# A helical minibinder against a Streptomyces barstar domain protein

The starting design is a 68-residue minibinder that lays its second helix across a mostly helical surface of a barstar (barnase inhibitor) domain-containing protein from Streptomyces.

Target sequence: MQTSTHSIRPLSASETVPASAKEILGTRCRTNIDLYAEWASVLGFPAWFGHNWTAFEDCLRTLADGSGPVTIVLRNAALLLEDEGPRELGVFLDILESNAFGLLLLDDSACDLGRLARRVTAAGFSLSALAEG

Starting design: PRRLTPEERAERVAELQAEFVERNPGPIYEMVKRLFPGASEEEIEERSARYLRRELKEFKFDAIQALQ

Along that helix, binder Arg47 and Arg50 form salt bridges with target Asp58, to which binder Tyr51 hydrogen-bonds. Binder Arg54 pairs with target Glu57 and Asp94, and binder Lys57 with Asp94 as well. Further on, binder Glu58, Phe61 and Asp62 gather around target Arg87. From a loop, binder Phe36 rests against target Trp48.

All structures and effects on binding described here come from computation, not measurement. Each variant is compared with the template, the best design up to that point.

## F36L/R54K

F36L/R54K is expected to reduce affinity sharply, and no reliable binding mode emerges. Leucine offers target Trp48 less surface than the ring of binder Phe36. Lysine keeps the charge of binder Arg54 but lacks its broad guanidinium group, which may be needed to span target Glu57 and Asp94.

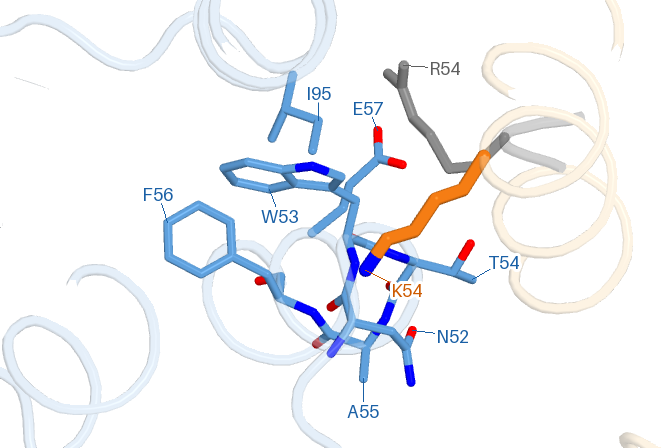
R54K laid onto the template's pose near target Thr54, Glu57 and Ile95, with the old side chain gray, the new one orange and target residues blue. Each close-up shows one of several predicted models, with close polar atoms joined by dashes; the text goes by what most predictions agree on, which may be fewer bonds.

## Q17M/F61W

By the score, Q17M/F61W is far superior, and it becomes the template. Binder position 17, in the first helix, makes no lasting target contact as either residue. Binder Trp61 lies against target Arg87, as phenylalanine did. Its larger ring plausibly suits the arginine better, although the two replacements share the credit.

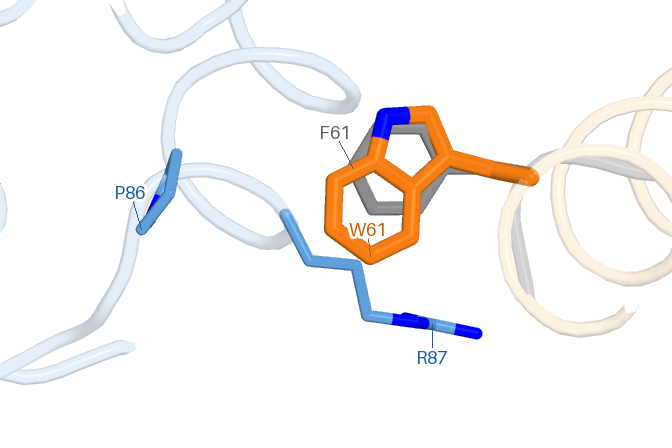
F61W beside target Pro86 and Arg87.

## R50K/E55Y

A large drop in affinity is expected for R50K/E55Y, which cannot be placed with confidence. In the template, binder Arg50 pairs with target Asp58 and lies against target Arg61 despite their like charges, while binder Glu55 hydrogen-bonds to target Thr54. Lysine stacks less readily than arginine, and a bulky tyrosine may not preserve that hydrogen bond.

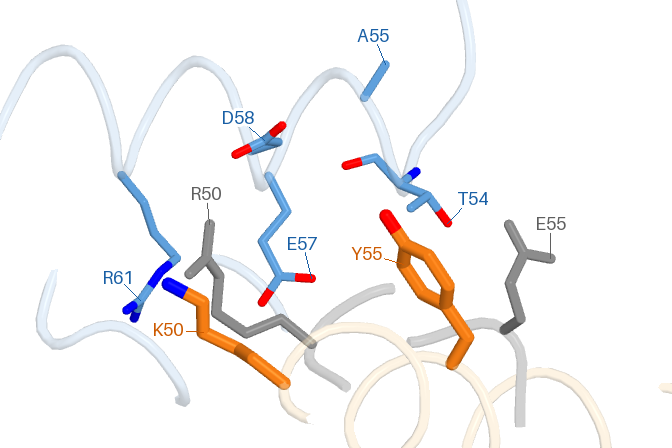
R50K/E55Y laid onto the template's pose near target Thr54, Asp58 and Arg61.

## K57N/W61Y

K57N/W61Y proves far inferior by the score, with its position on the target uncertain. Binder Lys57 reaches target Asp94 and Ser98, whereas asparagine is short and uncharged. Tyrosine also offers target Arg87 a smaller ring than binder Trp61. Either loss could be responsible.

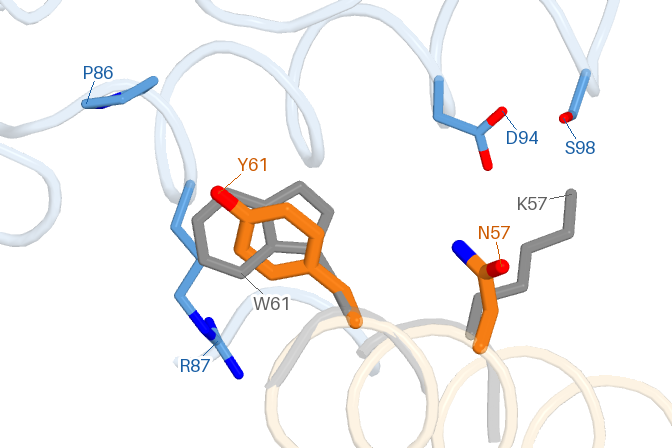
K57N/W61Y laid onto the template's pose near target Pro86, Arg87, Asp94 and Ser98.

## R47V/K57R

R47V/K57R is expected to reduce affinity greatly and yields no dependable complex. Valine cannot form the salt bridge between binder Arg47 and target Asp58, and it is less favorable in a helix. Arginine at binder position 57 stays positive, but may fit target Asp94 and Ser98 differently.

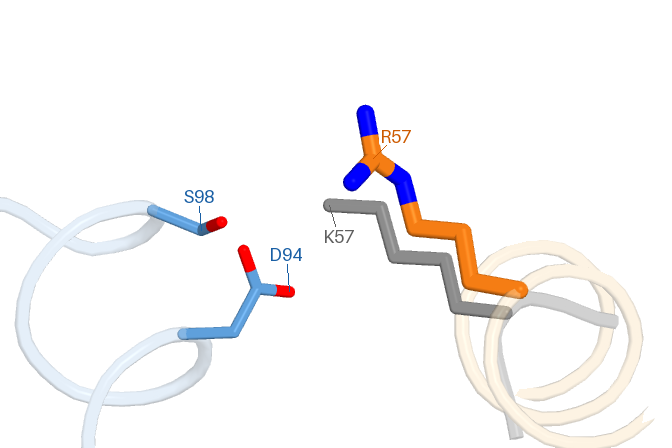
K57R laid onto the template's pose near target Asp94 and Ser98.

## F36M/E58Q

The score places F36M/E58Q far below the template, and the binding mode is unresolved. Methionine removes the binder's aromatic contact with target Trp48. Binder Glu58 lies against target Trp53, Val91 and Arg87, forming a salt bridge with the last. Glutamine gives up that charge while remaining polar.

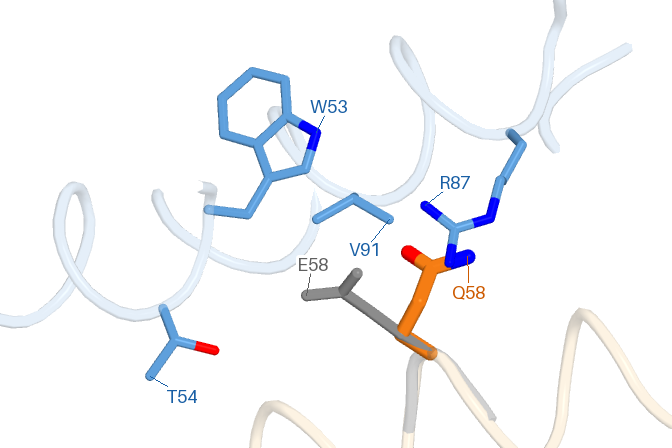
E58Q laid onto the template's pose near target Trp53, Arg87 and Val91.

## E46R/E58Q

For E46R/E58Q, affinity is expected to fall steeply, again without a trustworthy placement. Binder Glu46 only grazes target Arg61, but an arginine there could repel it. The recurrence of E58Q casts suspicion on glutamine at this site, without isolating its effect.

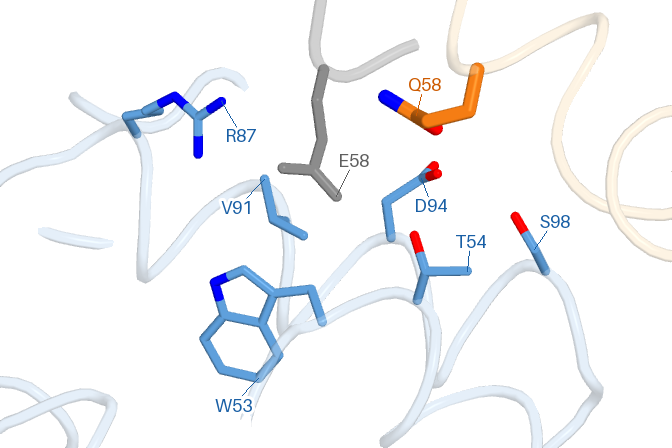
E58Q laid onto the template's pose, with target Trp53, Arg87, Val91 and Asp94 nearby.

## R53L/E58M

R53L/E58M is expected to enhance affinity and is carried forward as the template. Binder position 53 has no stable target contact before or after. Binder Met58 loses the salt bridge to target Arg87 but still lies against target Trp53 and Val91, so that charge pair is dispensable here. A flexible, nonpolar side chain probably suits these hydrophobic neighbors, which would also account for the glutamine results. Leu53 may contribute indirectly.

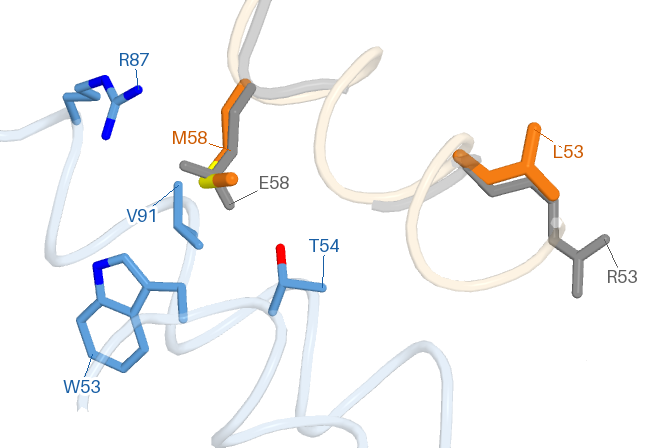
R53L/E58M with target Trp53, Thr54, Arg87 and Val91.

## R3K/A39S

R3K/A39S is inferior by the score. Both positions lie in binder loops and make no steady contact with the target in either form. Binder Lys57 even regains a hydrogen bond to target Ser98, so the contacts do not explain the decline.

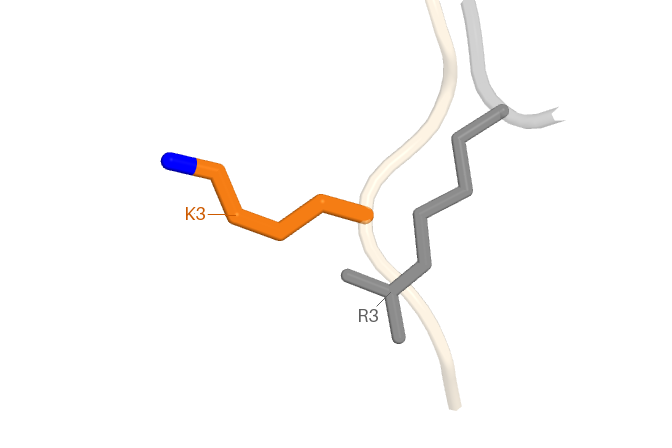
R3K with the template laid onto the variant's pose and no target residue close enough to be drawn.

## M17Q/W61F

Restoring the starting residues with M17Q/W61F is expected to reduce affinity substantially. In the present template, binder Trp61 touches target Pro86, Arg87 and Ala123, while Phe61 holds none of them steadily. Binder position 17 remains out of contact. The smaller ring is the visible explanation, though an indirect role for Met17 stays open.

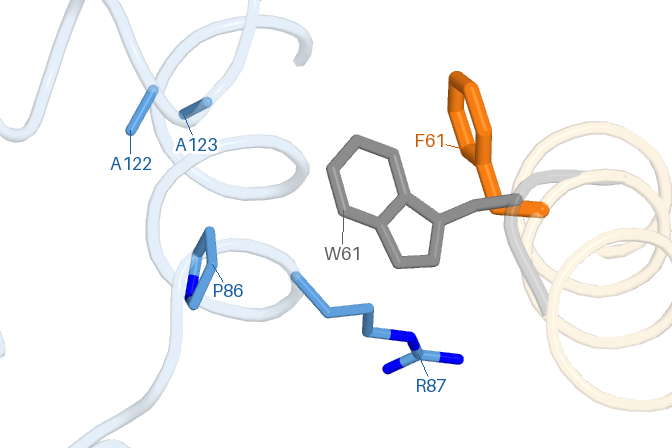
W61F near target Pro86, Arg87, Ala122 and Ala123.

## R47N/R54A

R47N/R54A is far inferior by the score and finds no convincing position. Binder Arg47 pairs with target Asp58 and now also hydrogen-bonds to target Thr62. Binder Arg54 supplies two salt bridges and rests on target Thr54 and Ile95. Short, neutral side chains are unlikely to replace either network.

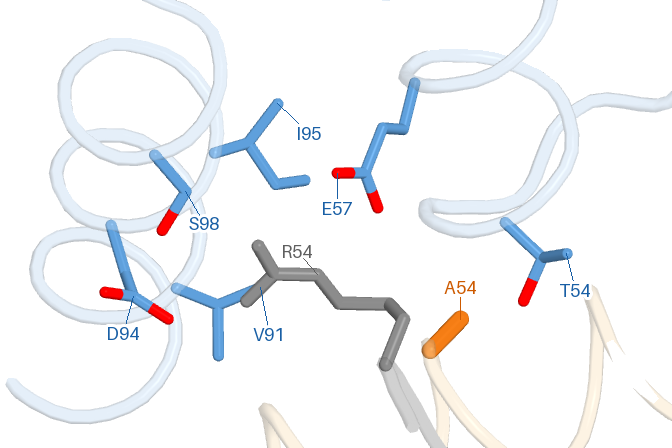
R54A near target Thr54, Glu57, Asp94 and Ile95.

## E46K/W61F

Reduced affinity is expected for E46K/W61F. Neither residue at binder position 46 engages the target consistently. Binder Phe61 keeps target Arg87 but loses Pro86 and Ala123. Because binder Met17 is retained this time, the result strengthens the inference that the tryptophan itself matters.

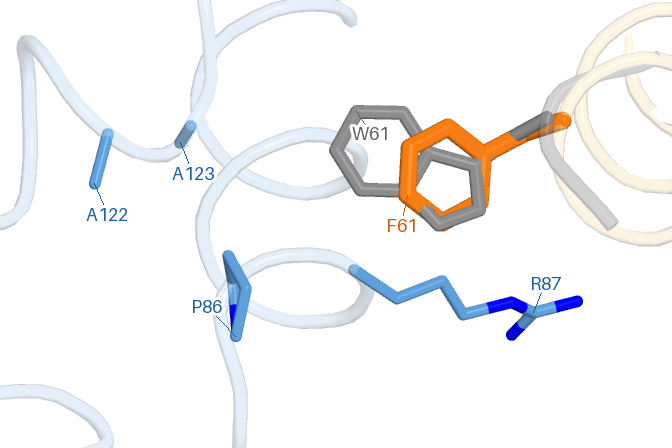
W61F beside target Pro86, Arg87 and Ala123.

## R54T/D62L

By the score, R54T/D62L is markedly inferior, and no credible complex is obtained. Threonine lacks the length and charge with which binder Arg54 reaches target Glu57 and Asp94. Leucine removes the binder's remaining salt bridge to target Arg87, made by Asp62.

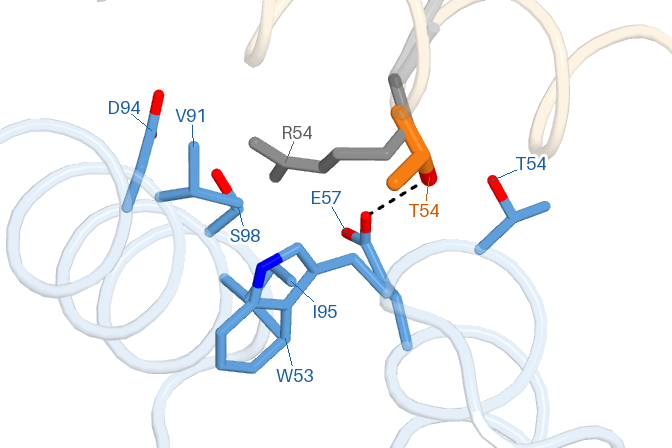
R54T near target Thr54, Glu57, Asp94 and Ile95.

## R50W/R54L

R50W/R54L is expected to reduce affinity heavily. Binder Trp50 still lies against target Arg61 but has no salt bridge to target Asp58. Binder Leu54 touches target Thr54, Glu57 and Asp58, losing both salt bridges and the Ile95 contact. Elsewhere, binder Lys57 presses against target Asp94, and binder Trp61 trades target Pro86 for Gly90. Nonpolar contact apparently cannot substitute for charge pairing on this acidic patch.

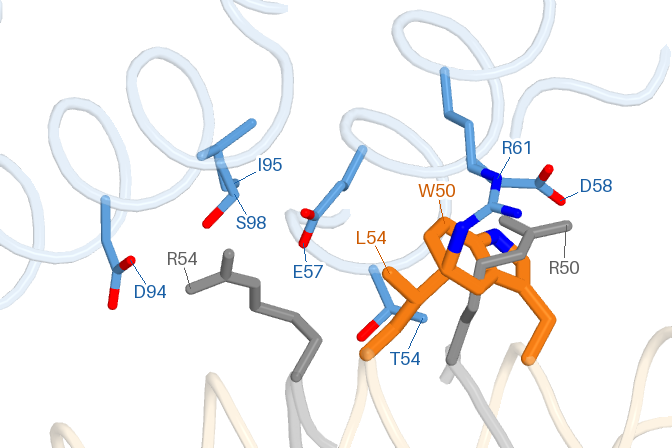
R50W/R54L near target Glu57, Asp58, Arg61 and Asp94.

## K57R/W61F

K57R/W61F is inferior by the score, and the binder sits differently. Binder Arg57 hydrogen-bonds to the backbone of target Gly124, whereas lysine paired with target Asp94. Binder Phe61 has no lasting contact. The shift could stem from either replacement.

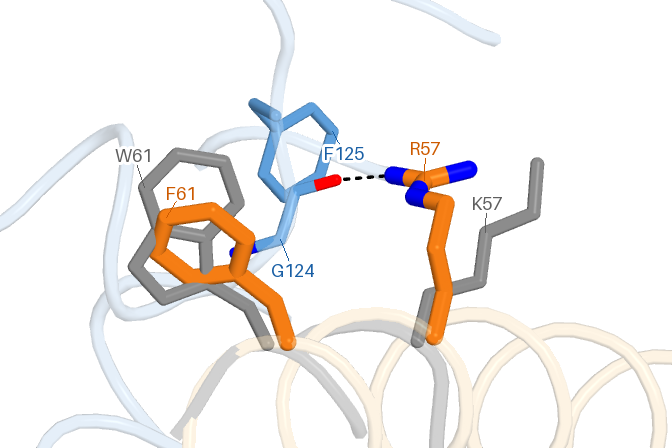
K57R/W61F near target Gly124 and Phe125, with the template laid onto the variant's pose.

## R54L/E55L

A severe loss of affinity is expected with R54L/E55L, whose placement is unreliable. Leucines can reproduce neither the salt bridges of binder Arg54 nor the hydrogen bond from binder Glu55 to target Thr54, probably leaving polar target groups without partners.

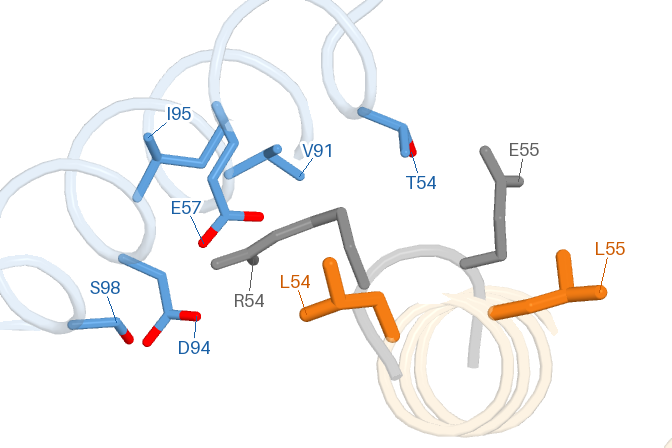
R54L/E55L laid onto the template's pose near target Thr54, Glu57 and Asp94.

## F36L/W61F

The score rates F36L/W61F far inferior, with no well-defined binding mode. Both replacements shrink binder side chains, one facing target Trp48 and the other target Pro86, Arg87 and Ala123. Weakening two separate anchors may be more than the interface tolerates.

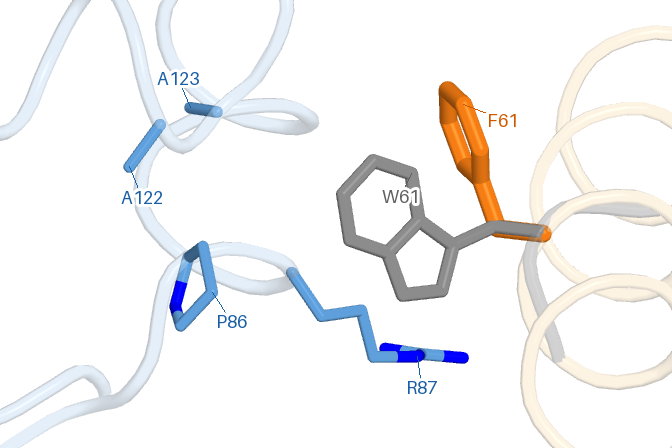
W61F laid onto the template's pose near target Pro86, Arg87 and Ala123.

## The final design and the target's preferences

The best design overall carries Q17M/R53L/E58M/F61W. It is far superior to the start by the score, and its interface is predicted with confidence.

Final design: PRRLTPEERAERVAELMAEFVERNPGPIYEMVKRLFPGASEEEIEERSARYLLRELKMFKWDAIQALQ

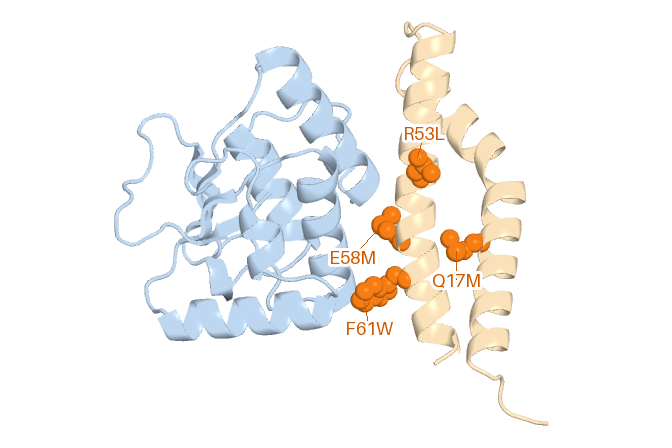
The whole final complex, with the target pale blue, the binder pale orange and side chains that differ from the start as orange spheres.

The predictions favor long, positive side chains against the target's Glu57, Asp58 and Asp94, supplied by binder Arg47, Arg50, Arg54 and Lys57. Every variant that replaces Arg54 fares much worse, although each carries a second replacement. Binder Tyr51 and Glu55 add hydrogen bonds to target Asp58 and Thr54, respectively, and binder Asp62 pairs with target Arg87.

Around this charged core, the predictions favor methionine at binder position 58 for target Trp53 and Val91, tryptophan at 61 for target Pro86, Arg87 and Ala123, and phenylalanine at 36 for target Trp48. Binder Met17 and Leu53 accompany the gains without steady contacts of their own. The changes to avoid, on this computed evidence, are neutral or nonpolar residues over the acidic patch, glutamine at binder position 58 and smaller side chains at the aromatic anchors. Even exchanges between lysine and arginine should not be assumed harmless.